Interviewer: The target is NAD(P)H-dependent oxidoreductase subunit E from Eubacteriales, possibly a single domain of it. Structures and outcomes here are all computed, not measured, so any effect on binding is a model's prediction.

Target sequence: MGYMRSKVIEENKMRGGLLDTLKAVQAGEGFLSDEAIAEIAEAYGKFPSEVYETATFYTMLSVGRKADHIVEVCGSTCCDAADAKKVMKAISTELGIAPGEITDDRKWFFRRCECLGRCDTAPNVVMDGELITNATADSVIASIRKAGE

Starting binder sequence: SRKREMERYFEEFFRLIKEAIKTDDDKESRRLIKRLIKTLRKILELEPDRTIEYAIELLERALKLKPEDRLERFFEALKAVRFVRRVFRRKNAN

In silico complex, binder last:
Amino acid sequence: MGYMRSKVIEENKMRGGLLDTLKAVQAGEGFLSDEAIAEIAEAYGKFPSEVYETATFYTMLSVGRKADHIVEVCGSTCCDAADAKKVMKAISTELGIAPGEITDDRKWFFRRCECLGRCDTAPNVVMDGELITNATADSVIASIRKAGE
Amino acid sequence: SRKREMERYFEEFFRLIKEAIKTDDDKESRRLIKRLIKTLRKILELEPDRTIEYAIELLERALKLKPEDRLERFFEALKAVRFVRRVFRRKNAN
């Protein structure tokens, strides 16, 4: 199953408060959009302005615009996790961000994605919707640099 | 001066983080992270800052991770570095 905002909101509302939900949505999307804030506000019976104030108050939350590019790394137990870990560390080192984060200039969002069911081509990377099979640190960094100019 | 002393602590932090990123040894990594936290606390003594407090929280989480969670420790440290850089840039822009 891929990322679904409504499911993340439902799951976190059952377990925790507004801040935990804002963090979970941001981890999936890289930032908190106006649409995400409105949806969270509706789930918590709050005005969007109340949720926006909370989102802008906390240092770890990022309200703003969508990143120009997205890079995702498949990490599952059925794939060789060691090679995926090398690719993730390389991406983080190149972009200066951890998974679930967006760069300060908003060029890149980096996240983990669920298993693609293609363990025979692991590590798998999805960059702007395009699958990169048998990914290496070098091949992914080259692709990041080409896309970013 | 207080501003120059604070700048020296930021410089020390950035020097130490380069060492922390390079090491694969768990004991050395923990020692370096403890020094990073100490450096940030000295900055807080000079000027309170909520973002520096959060960076300390991230580094404390990194200390609690098991040796087999080296990648996750790296990620927590990287987050802390990002926040410290933001504070450093903000203070030098004015």

Interviewer: The first candidate carries R to Y at position 82 of the binder. Would that mutation be worth keeping for binding purposes?

Designer: No, predicted binding declines sharply, so the starting design stays the current lead. R82, on the binder's fourth helix, lies against the target's I97, forms salt bridges with E101 and D104, and hydrogen-bonds to the backbone of I102. Y82 keeps I97 and hydrogen-bonds to D104, but loses E101. The binder also shifts, and its third helix gives up contacts with the target's F57 and T59. The lost link to E101 may be part of the cost.

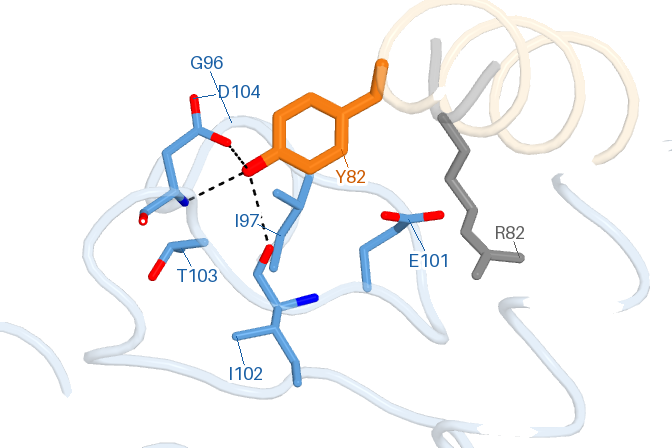
R82Y, with the old binder laid onto the new pose: old side chain gray, new one orange, and target residues including I97, E101 and D104 blue. In every panel, a dashed line is a polar contact in that particular model; the description keeps to bonds found in a majority of the models.

Interviewer: Now R to Q at the same position. If that were the only difference from the current lead, would binding remain the same?

Designer: No, it is predicted to decrease, though less severely than with Y. Q82 is polar but uncharged, and it makes only faint contact with I97, E101 and D104. The binder shifts here too, bringing I21 and K22 of its first helix against the target's K89 and T93. Those new contacts apparently don't make up for such a weak grip at 82.

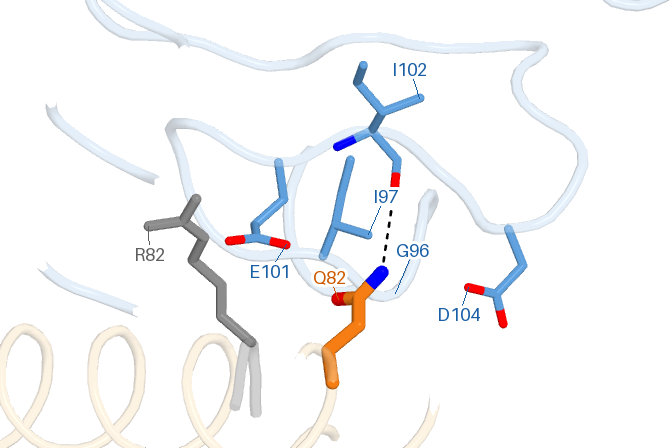
R82Q, with the old binder laid onto the new pose, near target residues I97, E101 and D104.

Interviewer: Say we engineer L to E at position 71. Gain, loss, or no real change?

Designer: A large loss, by prediction. L71, on the fourth helix, rests against the target's K85 and K89. With E71 the model finds no placement it trusts. An acid near two lysines might look attractive, so charge alone doesn't explain this; perhaps the greasy contact with the lysines' long chains matters more.

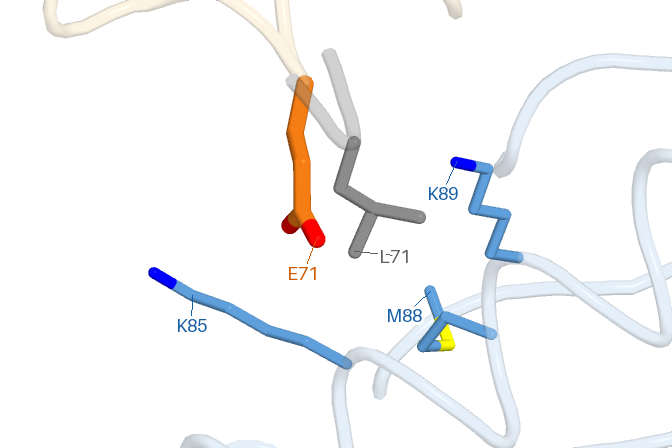
L71E beside target residues K85, M88 and K89.

Interviewer: Back to position 82, with R to F. Is binding diminished in that variant?

Designer: Yes, the model expects it to be greatly diminished, with no reliable pose. F82 is aromatic like Y82, but has no polar group at all. It can neither pair with E101 and D104 nor hydrogen-bond to them, which plausibly hurts beside two acids.

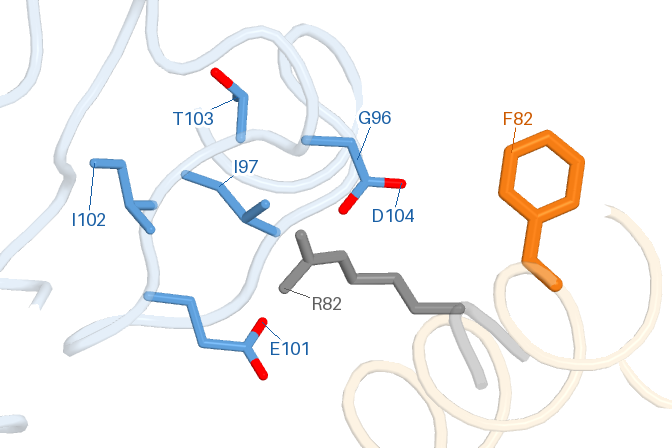
R82F, with the variant laid onto the earlier design's pose, near target residues I97, E101 and D104.

Interviewer: And R to H at 82: an improvement or a regression over the current lead?

Designer: An improvement, by prediction, so H82 is carried forward. It lies against I97 and E101 and hydrogen-bonds to E101, while the arginine's link to D104 goes. The binder shifts much as it does with Q82: I21 and K22 meet K89 and T93, while R50, T51 and Y54 lose their earlier partners. Since Q82 has the same first-helix gains yet does worse, the difference may lie in histidine's firmer hold on E101, through a ring that is also polar.

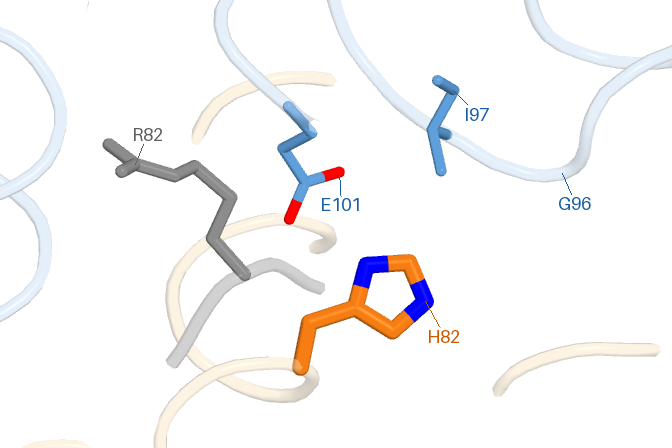
R82H, with the old binder laid onto the new pose, near target residues G96, I97 and E101.

Interviewer: With H82 in place, consider E to Y at position 68. Would it be worth keeping?

Designer: No, predicted binding falls steeply, and the pose is no longer dependable. Position 68 is near the start of the fourth helix, where its backbone, not its side chain, hydrogen-bonds to the target's K85. The contacts don't explain why a tyrosine side chain is so costly here.

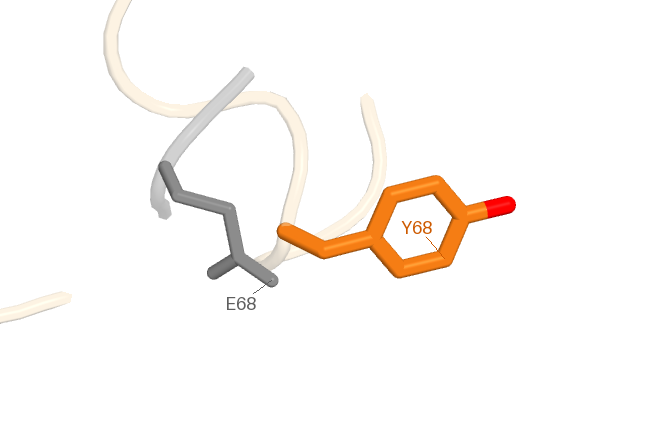
E68Y, with the variant laid onto the earlier design's pose; no target residue is close enough to be drawn.

Interviewer: If L to I at position 78 were the only difference from the current lead, would binding remain the same?

Designer: Yes, it is predicted to stay about the same, so the lead keeps L78. Leucine, midway along the fourth helix, touches the target's I97 and A98; isoleucine keeps only A98. Elsewhere, the binder's F83 gains Y52 and its R89 gains a salt bridge with D104. The two side chains are similarly sized and equally greasy, which fits the small effect.

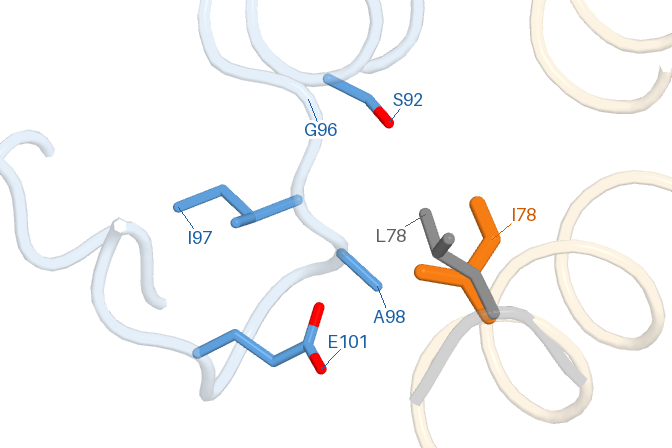
L78I near target residues I97, A98 and E101.

Interviewer: I to T at position 21, on the first helix. Gain, loss, or no real change?

Designer: A large loss is predicted. I21 sits against the target's K89 and T93, and with T21 the model has no trustworthy pose. Threonine is smaller and more polar, so it probably offers less greasy surface to that pair.

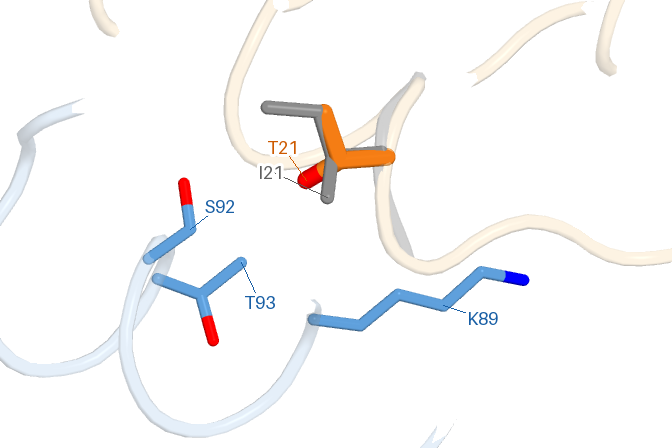
I21T, with the variant laid onto the earlier design's pose, near target residues K89, S92 and T93.

Interviewer: Is binding diminished when D becomes E at position 24?

Designer: No, it is predicted to be essentially undiminished, though not improved, so D24 stays. In the loop after the first helix, D24 forms a salt bridge with the target's K89. E24 has the same charge on a longer side chain, but only grazes K89. That suggests this salt bridge contributes little.

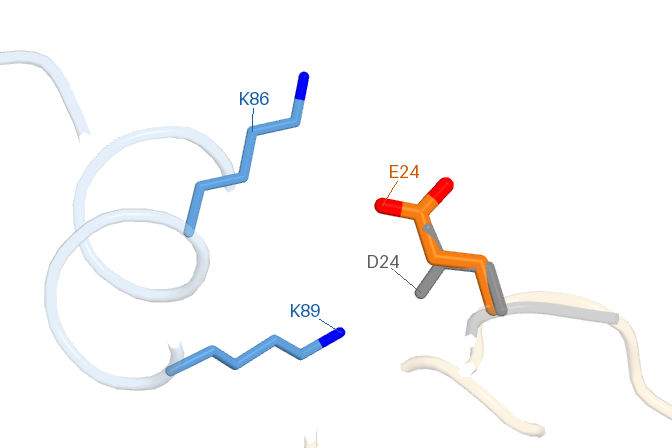
D24E near target residues K86 and K89.

Interviewer: Next, E to R at position 72. Improvement or regression?

Designer: A marked regression, by prediction, without a credible pose. E72, on the fourth helix, forms a salt bridge with the target's R112. Arginine puts a positive charge opposite another positive charge, so repulsion likely replaces attraction.

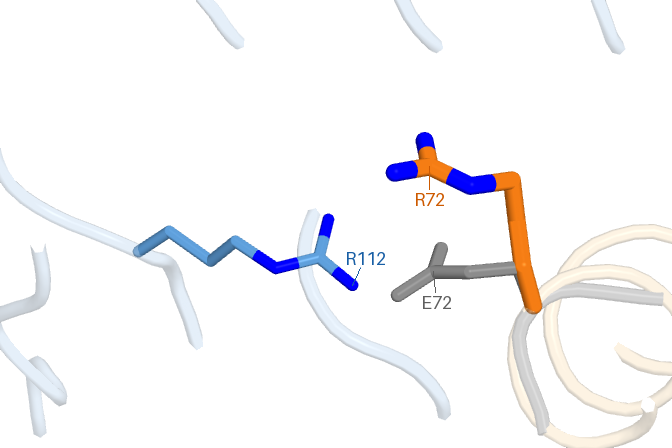
E72R, with the variant laid onto the earlier design's pose, near target residue R112.

Interviewer: K to D at position 79. Would that be worth keeping?

Designer: No, binding is predicted to drop heavily, and the model can't place the binder with confidence. K79, on the fourth helix, pairs with the target's E53 and lies against A98 and E101. Aspartate would bring a negative charge to two acids, which probably repel it.

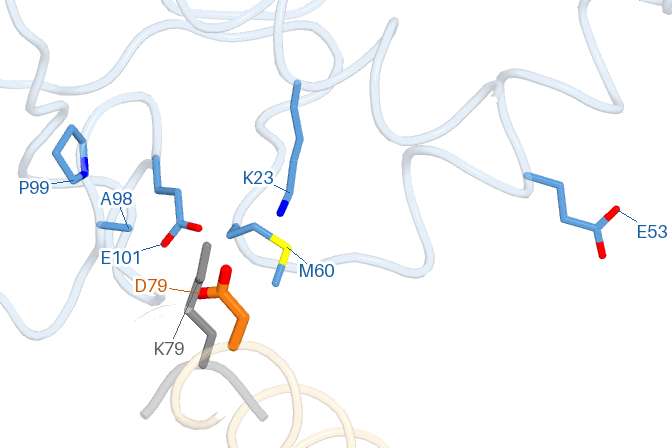
K79D near target residues E53, A98 and E101.

Interviewer: And K to R at 79? Would binding remain the same if only that changed?

Designer: No, it is predicted to increase, and R79 joins H82 in the current lead. Arginine keeps the salt bridge with E53 and the contacts with A98 and E101, and its side chain adds a hydrogen bond to the backbone of P99. The binder's F83 also picks up Y52. The positive charge is retained, and the larger, more polar end group likely helps it make that extra bond.

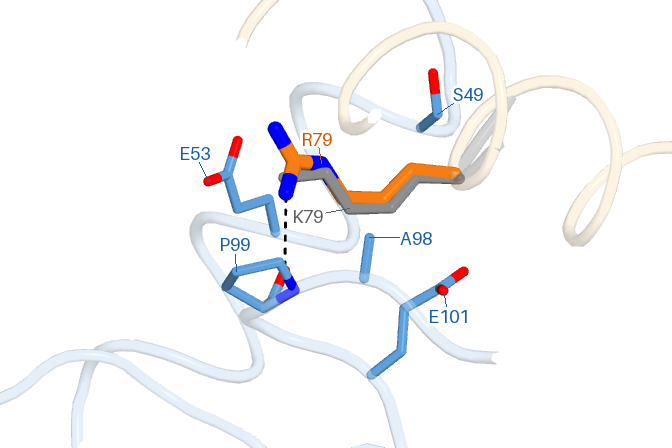
K79R near target residues E53, A98, P99 and E101.

Interviewer: Return to position 78, this time with L to R. Gain, loss, or no real change?

Designer: A large predicted loss, with no convincing pose. L78 meets I97 and A98, both nonpolar. A charged side chain suits that patch poorly, which probably accounts for the contrast with the near-neutral isoleucine.

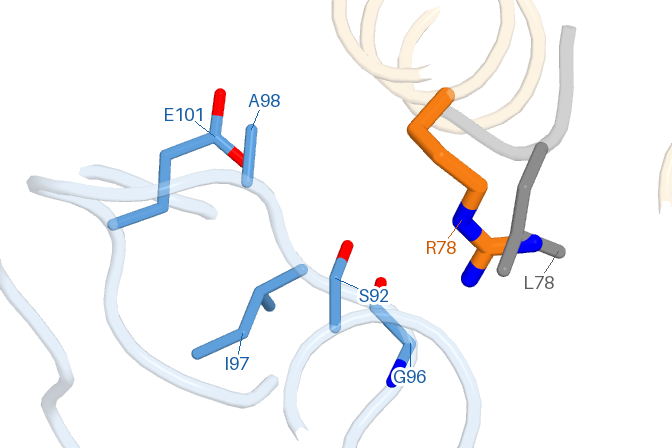
L78R near target residues I97, A98 and E101.

Interviewer: Is binding diminished with F to L at position 83?

Designer: Yes, strongly, according to the prediction. F83, on the fourth helix, touches the target's D34, I37, P48 and Y52. L83 meets Y58 and M60 instead, as the binder shifts and I21 and K22 lose their contacts with K89 and T93. Leucine is greasy but smaller and not aromatic, so it may not fill the same site.

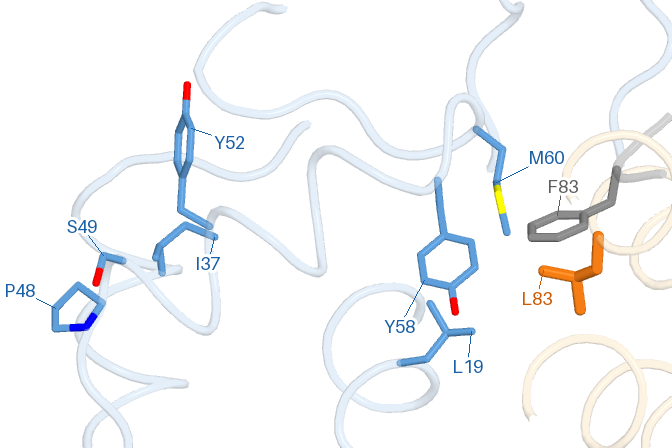
F83L near target residues I37, P48, Y52, Y58 and M60.

Interviewer: Position 68 again, now E to M. Improvement or regression over the current lead?

Designer: Neither; it is predicted to perform on par, and E68 stays. The backbone hydrogen bond to K85 survives, and neither side chain has a notable contact of its own. The original glutamate's charge therefore seems to matter little here.

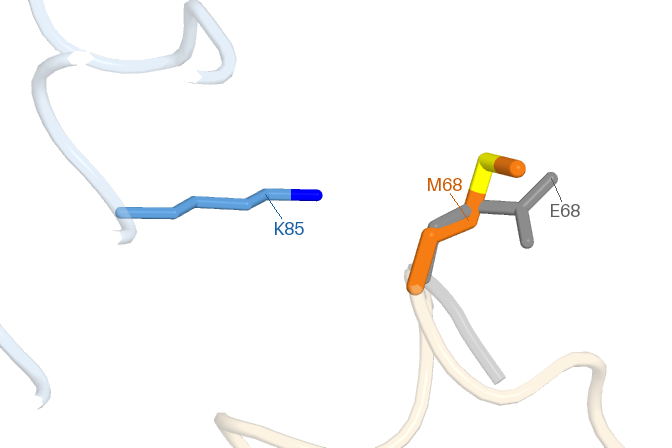
E68M near target residue K85.

Interviewer: F to I at position 75. Would it be worth keeping?

Designer: No, binding is predicted to decline severely, with no pose to rely on. F75, on the fourth helix, reaches the target's M88, S92, A98 and P99. Isoleucine is also greasy, but smaller and without a ring, so it probably covers less of that surface.

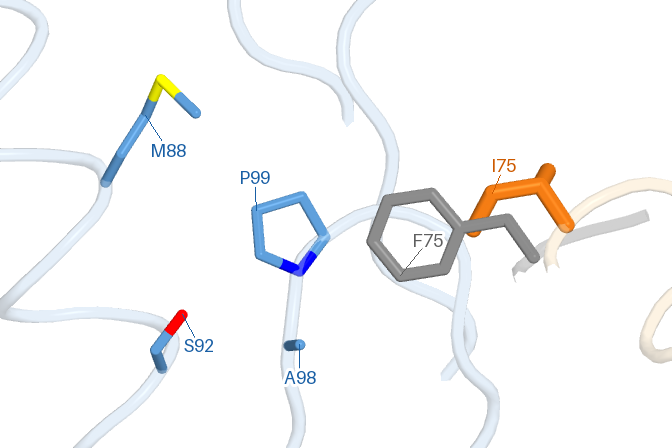
F75I near target residues M88, S92, A98 and P99.

Interviewer: If A to H at position 80 were the only change, would binding remain the same?

Designer: No, it is predicted to decrease, plainly though not drastically. A80, on the fourth helix, just brushes the target's S49. H80 gains contact with F47 and S49, including a hydrogen bond to S49. On contacts alone it looks better, so they don't explain the result.

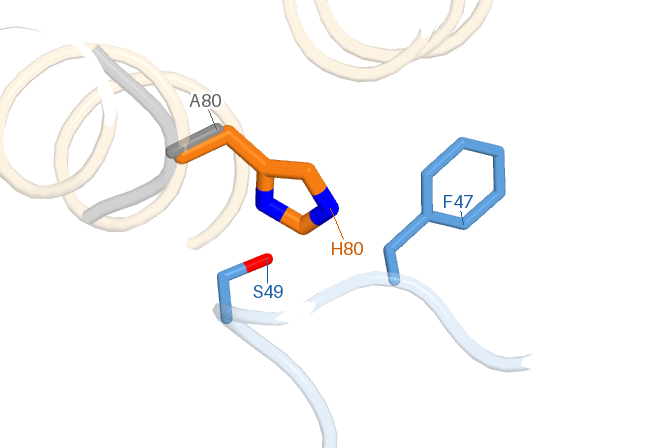
A80H near target residues F47 and S49.

Interviewer: Which design leads at the end, then?

Designer: The one with R82H and K79R, predicted to bind far better than the starting design.

Final binder sequence: SRKREMERYFEEFFRLIKEAIKTDDDKESRRLIKRLIKTLRKILELEPDRTIEYAIELLERALKLKPEDRLERFFEALRAVHFVRRVFRRKNAN

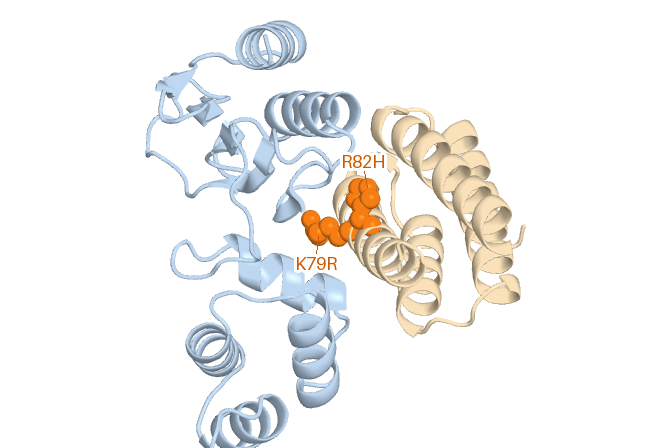
The whole final complex, target pale blue and binder pale orange, with the side chains that differ from the start as orange spheres.

Interviewer: What does this target want from a binder?

Designer: The predictions favor a fourth helix with a greasy face and well-placed charges. Position 75 wants phenylalanine against M88, S92, A98 and P99, and 83 wants it near I37, P48 and Y52; a smaller greasy residue fails at each. Position 78 needs a greasy side chain by I97 and A98, where leucine and isoleucine do equally well but arginine doesn't. L71, by K89, shouldn't become glutamate.

Charge should complement the target. Position 79 wants a positive residue facing E53 and E101, with arginine favored over lysine and aspartate to be avoided. Position 72 wants a negative one facing R112. At 82, histidine is favored over arginine, glutamine, tyrosine and phenylalanine, perhaps for its contact with E101, though the whole binder shifts with it, so the cause isn't isolated.

On the first helix, I21 should stay greasy against K89 and T93. Position 24 accepts either acid. Position 68 tolerates methionine but not tyrosine, and 80 favors alanine over histidine, for reasons the contacts leave open. The binder's R85, R86, R89 and R90 face the target's acids D34, E35 and D104; that looks complementary, but no mutation tests it.